The target is Late endosomal/lysosomal adaptor and MAPK and MTOR activator 4, from Spizellomyces.

Target sequence: MSKSAETSSQEHTEVLTALSRSVPDQTGLLILNAVNGTVLASSGDLADDPATAKDVFGMIHDARKAVGATGKNEDLQRINVSLGSCVIVITADERHIYAVKKNN

Starting nanobody, numbered sequentially along the chain: QVQLVESGGGLVQAGDSLRLSCAASGLTSDILIMGWFRQAPGREREFVASIFPRLGLAYGTDSVKGRFAISRDNAKNTMYLQMNSLKPEDTAVYYCAALVEVSEDTVVTYWGQGTQVTVSS

Co-folded model of the target and the binder:
Amino acid sequence: MSKSAETSSQEHTEVLTALSRSVPDQTGLLILNAVNGTVLASSGDLADDPATAKDVFGMIHDARKAVGATGKNEDLQRINVSLGSCVIVITADERHIYAVKKNN
Amino acid sequence: QVQLVESGGGLVQAGDSLRLSCAASGLTSDILIMGWFRQAPGREREFVASIFPRLGLAYGTDSVKGRFAISRDNAKNTMYLQMNSLKPEDTAVYYCAALVEVSEDTVVTYWGQGTQVTVSS
């Protein structure tokens, strides 16, 4: 007998934090709606950072446009943004954009 | 309704292997993140491992790194935790948890009921 239970708002935040911060050196997670850029989930350094969310959304949009312009039937797989102090790894599908920030 | 059902627990000896399964049903949208937690008697629930199915990224906490591996079967909506070189301190109830988008811009966390793993020395 197994039942999935919907969690409280507070427990939901705690679980999201645990699941998102379990990777060593990971400092933040961001999940966006791929169509409109709405933040679905965020944690760590990427929580309360609407500017980075907007930039991540724009990067995926622009990269997909560039890939489409090649005329090849290929999909964008990944964007790696290497900065002096961190790396942001961004992937997307038709419905969601995921960004993981890591310090180095 | 979204349901997560764990299976594969049992009683084993130290050094043995087990594979836990977490079958998801009732999904109308995507699982964004999925993971395993465990709770030993008298202790708080602790994180074990997680997987981002669309990213192909997986991670396990330090105490299980190199011994446990999380994976997904694309055809069955089932996620696995392969547990090798089990130790008595791995004894716990293991819970599957998933972050699921249930409607446009709405995300909910679901839990399974848990499966017991007991490792005797």

All structures and binding effects here are computed rather than measured, so they may be mistaken.

The first variant, E104Q/D105H in the binder's CDR3, leaves predicted binding about the same. D105 hydrogen-bonds to the target's N33 and rests against its T38 and L40, whereas histidine keeps only the T38 contact. Position 104 merely brushes the target as either residue. The hydrogen bond seems dispensable in this pairing, and the starting design remains the parent sequence.

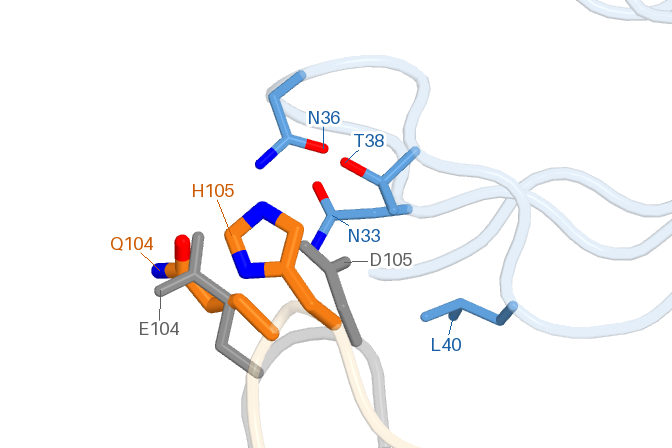
E104Q/D105H beside the target's N33, N36, T38 and L40, with old side chains in gray, new ones in orange and target residues in blue. Dashes in these pictures mark polar contacts in a single prediction; the discussion ignores those that don't recur across predictions.

With L32P/D105I, predicted affinity decreases sharply. In the parent sequence, L32 of CDR1 lies against the target's I31 and H96, but the variant cannot be placed on the target with confidence, so its contacts are unknown. Proline restricts the backbone and isoleucine cannot make aspartate's hydrogen bond; either could contribute. Both are dropped.

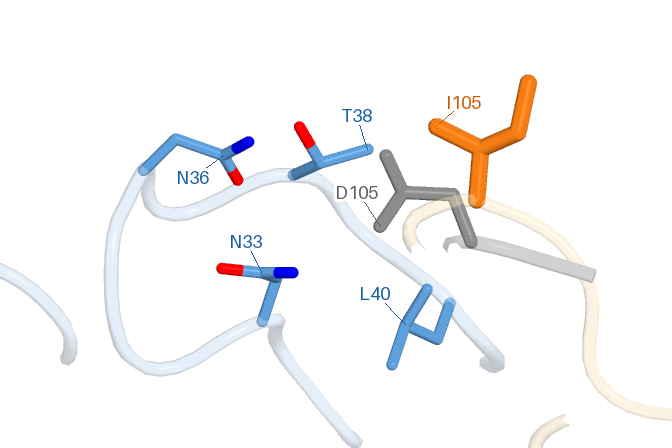
D105I with the target's N33, N36, T38 and L40.

P53K/R54S, in CDR2, is predicted to boost binding. P53 has no steady contact, while lysine there forms a salt bridge with the target's D93 and a hydrogen bond to its H96. Serine at 54 gives up arginine's salt bridges to the target's D93 and E94 but still touches its Y98. The positive charge has effectively moved one position along the loop, where it may be better placed, although the mutations are not tested separately. This variant becomes the parent sequence.

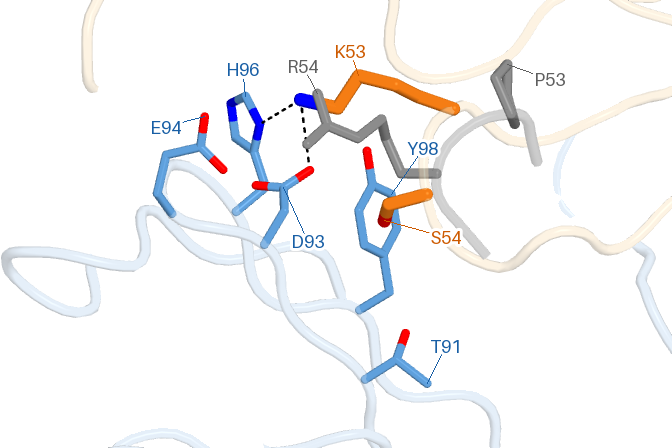
P53K/R54S with the target's T91, D93, E94, H96 and Y98.

Predicted binding is weaker for D30N/L57Y. Tyrosine at 57 in CDR2 reaches the target's V100 and K102, hydrogen-bonding to the latter, where leucine only grazes its S22. In CDR1, however, neutral asparagine loses D30's salt bridge to the target's R95 and its close contact with H96. The binder's E101 also loses a salt bridge to R95. Those charge pairs may be worth more than the tyrosine adds, and neither mutation is kept.

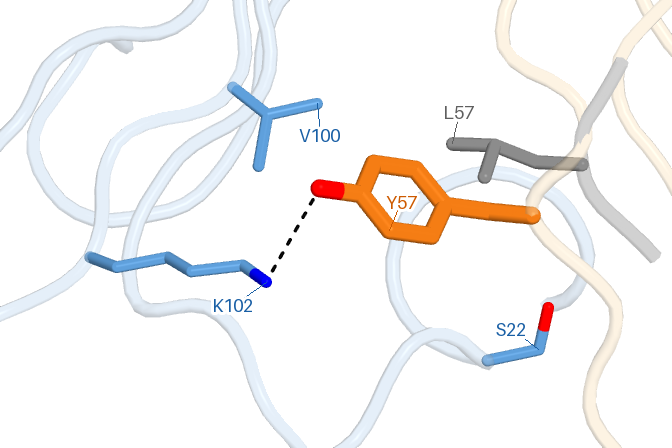
L57Y with the target's S22, V100 and K102.

L32A/G35S, both in CDR1, is predicted to diminish binding greatly and is discarded. No reliable complex emerges, so any explanation rests on the parent sequence. Alanine is probably too short to replace leucine against the target's I31 and H96, while serine adds a side chain where G35 sits just within reach of the target's L19.

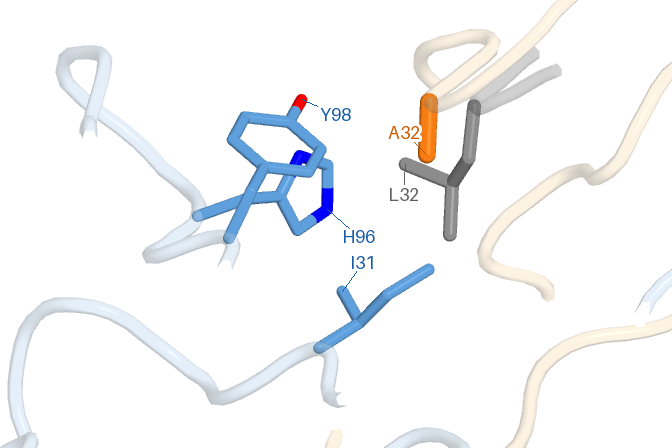
L32A with the target's I31, H96 and Y98.

For E104T/D105W, predicted affinity decreases. Tryptophan lies against the target's T38, as aspartate does in the current parent sequence, and threonine trades a glancing contact with the target's N33 and N36 for one with its L40. The large ring finds no additional partner, but the contacts do not clearly explain the decline. The parent sequence stands.

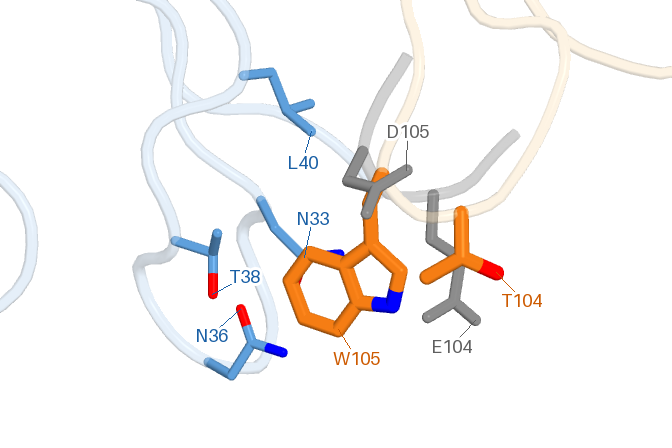
E104T/D105W with the target's N33, N36, T38 and L40.

A58P/V108S gives stronger predicted binding. In CDR3, serine preserves valine's contact with the target's E6 and adds a hydrogen bond to it; a small hydroxyl is a natural neighbor for an acidic residue. Proline at 58 loses alanine's faint contact with the target's S22, so any benefit from it would probably be indirect, perhaps through stiffening the end of CDR2. Both mutations enter the parent sequence.

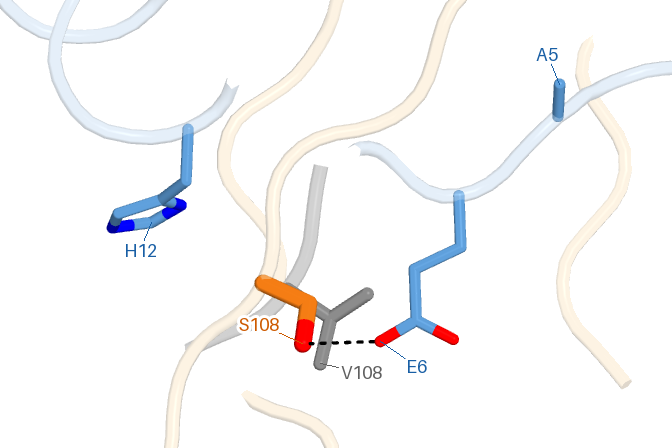
V108S with the target's A5, E6 and H12.

Predicted affinity decreases steeply with L32I/G35D, which is set aside. The binder's position on the target is again uncertain. Isoleucine is as large as leucine but branches closer to the backbone, which may fit poorly against the target's I31 and H96. Aspartate at 35 could be just as responsible, since it would put a charge near the target's hydrophobic L19.

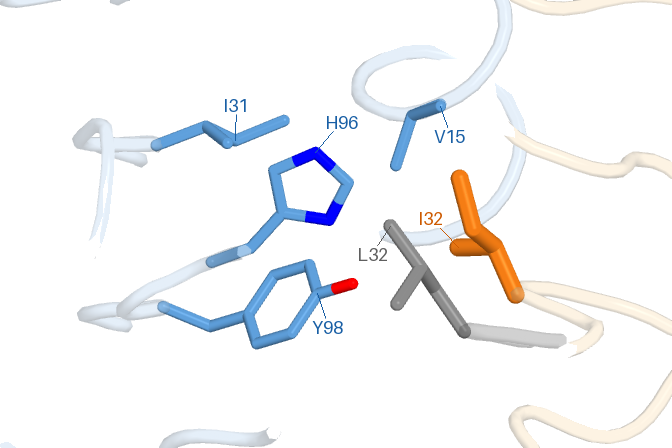
L32I with the target's V15, I31, H96 and Y98.

F52L/K53H leaves predicted affinity essentially unchanged. F52 spans the target's V23, L29 and Y98, whereas leucine only skims its L29 and V100. Histidine at 53 has no steady contact, giving up the salt bridge to the target's D93 and the hydrogen bond to H96. It also removes a positive charge from beside the target's R95, and that relief might offset some of the losses. The parent sequence is retained.

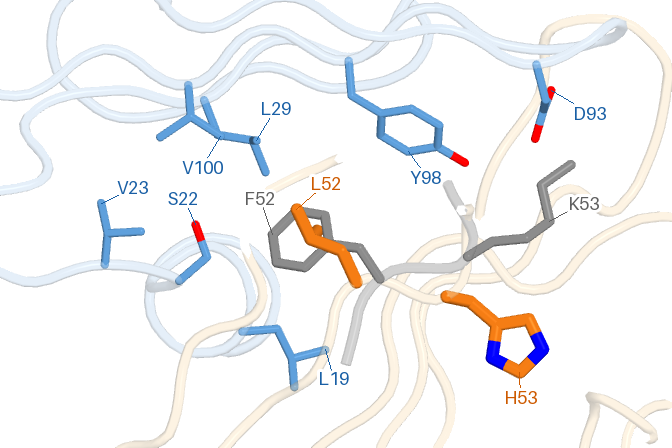
F52L/K53H with the target's L19, S22, V23, L29, D93, Y98 and V100.

S54T/Y110A is predicted to diminish binding substantially. Threonine touches the target's Y98 just as serine does, but alanine at 110 in CDR3 loses tyrosine's contact with the target's E6. The binder's framework also lets go of the target's S4, losing a contact from Q3 and a backbone hydrogen bond from L4. One inference is that Y110 helps hold the target's N-terminal segment in place. Neither change is adopted.

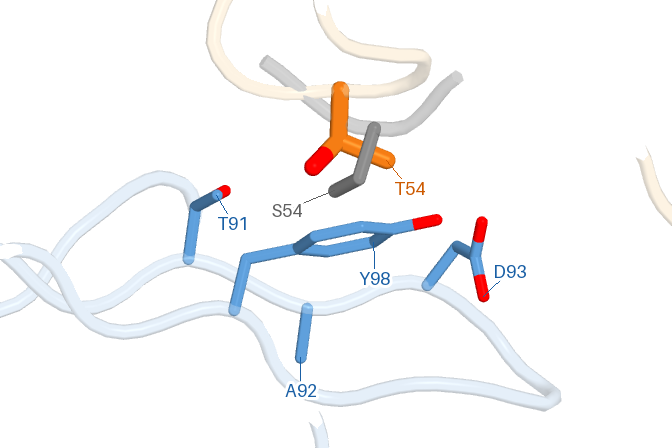
S54T with the target's T91, A92, D93 and Y98.

Predicted binding is much weaker with S54A/L99E, so this pair is also left behind. Alanine keeps the contact with the target's Y98. In CDR3, L99 rests on the target's L16; glutamate touches both L16 and L19 and hydrogen-bonds to H12 on the same helix. Despite the added contacts, holding a carboxylate against leucines is likely costly because it must shed water. The binder also loses hydrogen bonds from D105 to the target's N33 and from T109 to its T7.

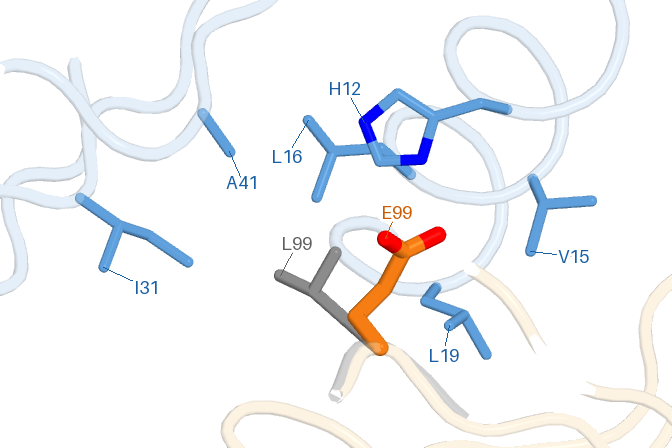
L99E with the target's H12, V15, L16, L19, I31 and A41.

With I33W/M34Y in CDR1, predicted binding holds roughly level. I33 bridges the target's helix residue L19 and strand residue I31. Tryptophan instead lies along the helix, touching V15, A18 and L19 and hydrogen-bonding to S22, while the binder's L32 also loses I31. Tyrosine at 34 makes no steady contact, where methionine just reaches the target's L19. Contact with the strand appears to be exchanged for contact with the helix, and the parent sequence stays.

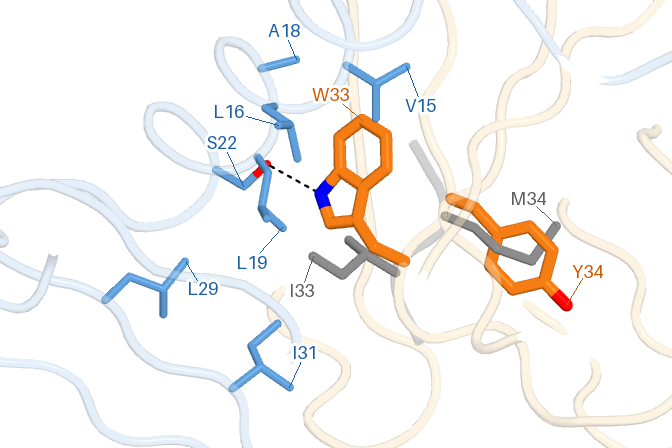
I33W/M34Y with the target's V15, L16, A18, L19, S22, L29 and I31.

K53N/Y110R makes predicted binding far weaker and is not carried forward. Asparagine loses lysine's bonds to the target's D93 and H96 and only brushes its Y98. Arginine at 110 finds no steady partner, although the target's E6 offers an opposite charge. As in the variant containing Y110A, the binder's Q3 and L4 release the target's S4. Since lysine could be replaced in F52L/K53H without a net penalty, the missing tyrosine is the likelier cause, though this is not isolated.

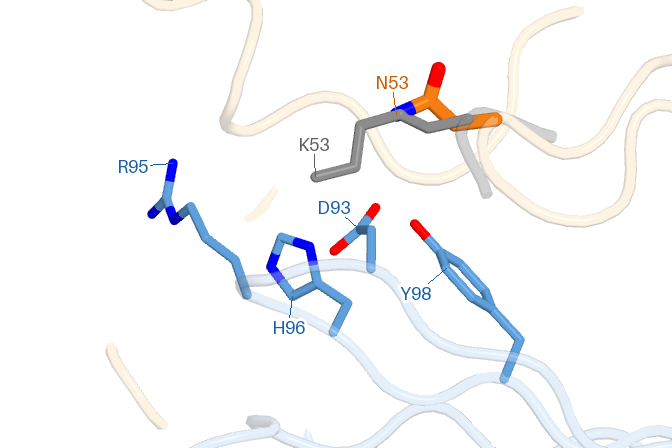
K53N with the target's D93, R95, H96 and Y98.

L32V/D105Y brings a large decrease in predicted affinity and is dropped. Its binding geometry is too uncertain to read. Valine shortens the side chain that meets the target's I31 and H96, and tyrosine replaces an aspartate that now hydrogen-bonds to the target's N33 and N36. The histidine and tryptophan variants at 105 both retain a defined complex, which points suspicion toward position 32.

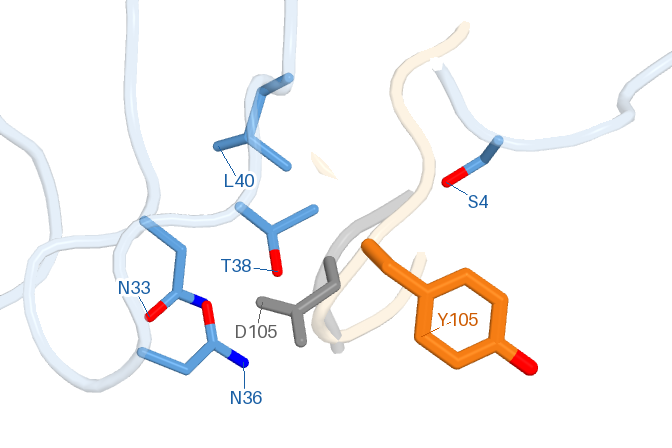
D105Y with the target's S4, N33, N36, T38 and L40.

For K53A/V107Y, predicted binding is far weaker, and the parent sequence is kept. No dependable arrangement of the two proteins is found. Alanine cannot form lysine's salt bridge to the target's D93, and tyrosine may be too bulky where V107 of CDR3 meets the target's L40. The two effects cannot be separated.

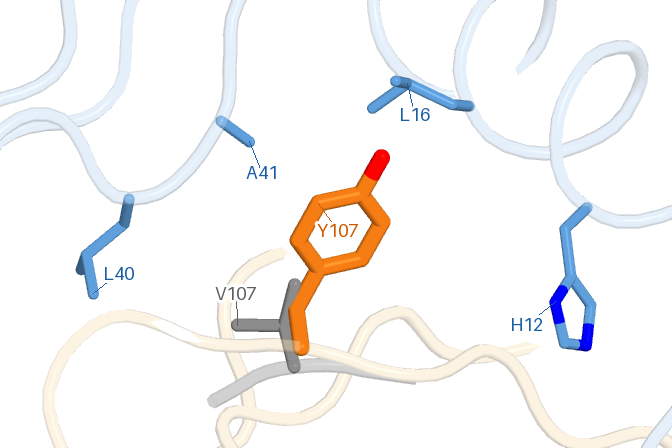
V107Y with the target's H12, L16, L40 and A41.

L32F/T109S is predicted to diminish binding. Phenylalanine keeps the target's I31 and H96 and extends to its L40 and Y98, but neighbors may be displaced: the binder's I33 loses I31, F52 loses Y98 and K53 loses its hydrogen bond to H96. The binder's D30 also comes close to the target's like-charged D93. In CDR3, serine maintains hydrogen bonds to the target's T7 and H12 but, lacking threonine's methyl group, no longer packs against H12. Neither mutation is retained.

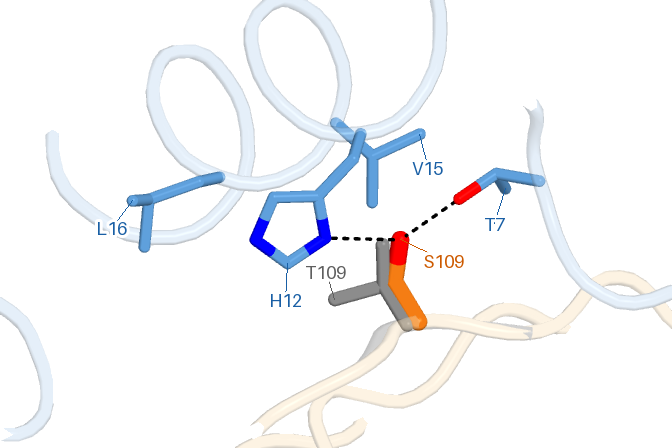
T109S with the target's T7, H12, V15 and L16.

With S29T/F52L, predicted affinity increases. In CDR1, threonine gives up serine's hydrogen bond to the target's R95, and leucine at 52 keeps only the target's L29 among phenylalanine's partners. Elsewhere, the binder's L55 gains the target's V100, Q113 forms a backbone hydrogen bond with the target's K3, and K53 is no longer close to the like-charged R95. The gain may come from this resettling, since the mutated residues' own contacts do not explain it. F52L gives no net predicted gain alongside K53H, so it cannot take the credit alone. Both mutations are kept.

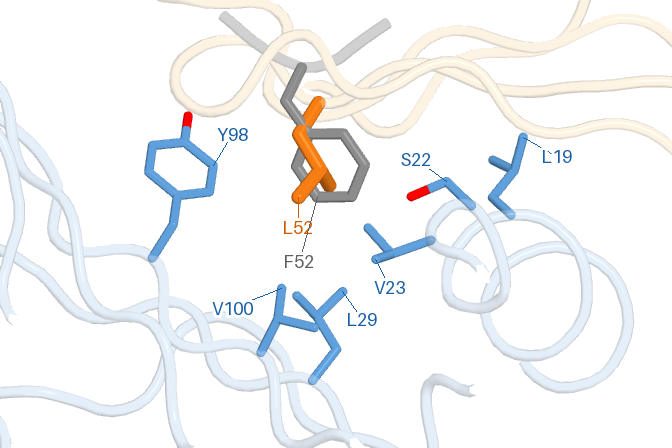
F52L with the target's L19, S22, V23, L29, Y98 and V100.

This variant is the best overall. It carries S29T/F52L/P53K/R54S/A58P/V108S, has much stronger predicted binding than the starting nanobody, and is modelled with a confident interface.

Final sequence: QVQLVESGGGLVQAGDSLRLSCAASGLTTDILIMGWFRQAPGREREFVASILKSLGLPYGTDSVKGRFAISRDNAKNTMYLQMNSLKPEDTAVYYCAALVEVSEDTVSTYWGQGTQVTVSS

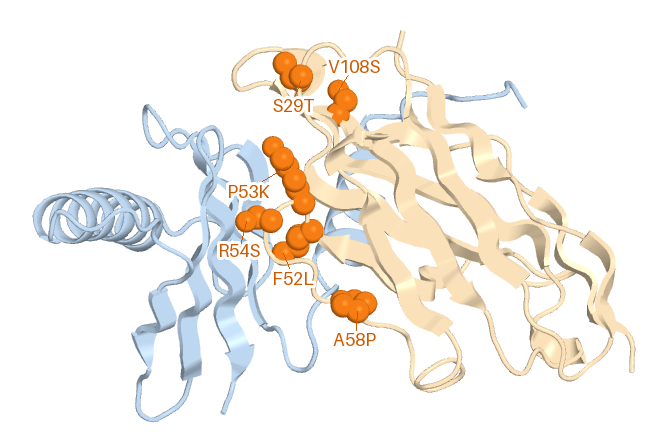
The whole final complex, with the target in pale blue, the binder in pale orange and side chains that differ from the start as orange spheres.

The predictions favor a binder that covers the target's helix and neighboring strands with hydrophobic side chains. The binder's L32 and I33 meet the target's I31, its I33, F37 and L99 cover the target's L16 and L19, and its L52 and V107 meet the target's L29 and L40. Leucine looks best at 32, since every variant replacing it is predicted to bind more weakly, though each carries a second mutation. Position 33 appears to have room for tryptophan.

Around this core, the predictions favor complementary polar groups: binder D30 facing the target's R95, and K53 facing its D93, with a small serine at 54. Binder D105 bonds to the target's N33 and N36 but seems less essential. The target's N-terminal segment is best served by serine at 108 and tyrosine at 110 against E6, threonine at 109 bonding to T7, and backbone hydrogen bonds from the framework's L4, W111 and Q113.

The predictions argue against charge at binder positions 35 and 99 near the target's leucines, replacing Y110, and possibly adding bulk at 107. They also caution against choosing a side chain simply because it touches more of the target.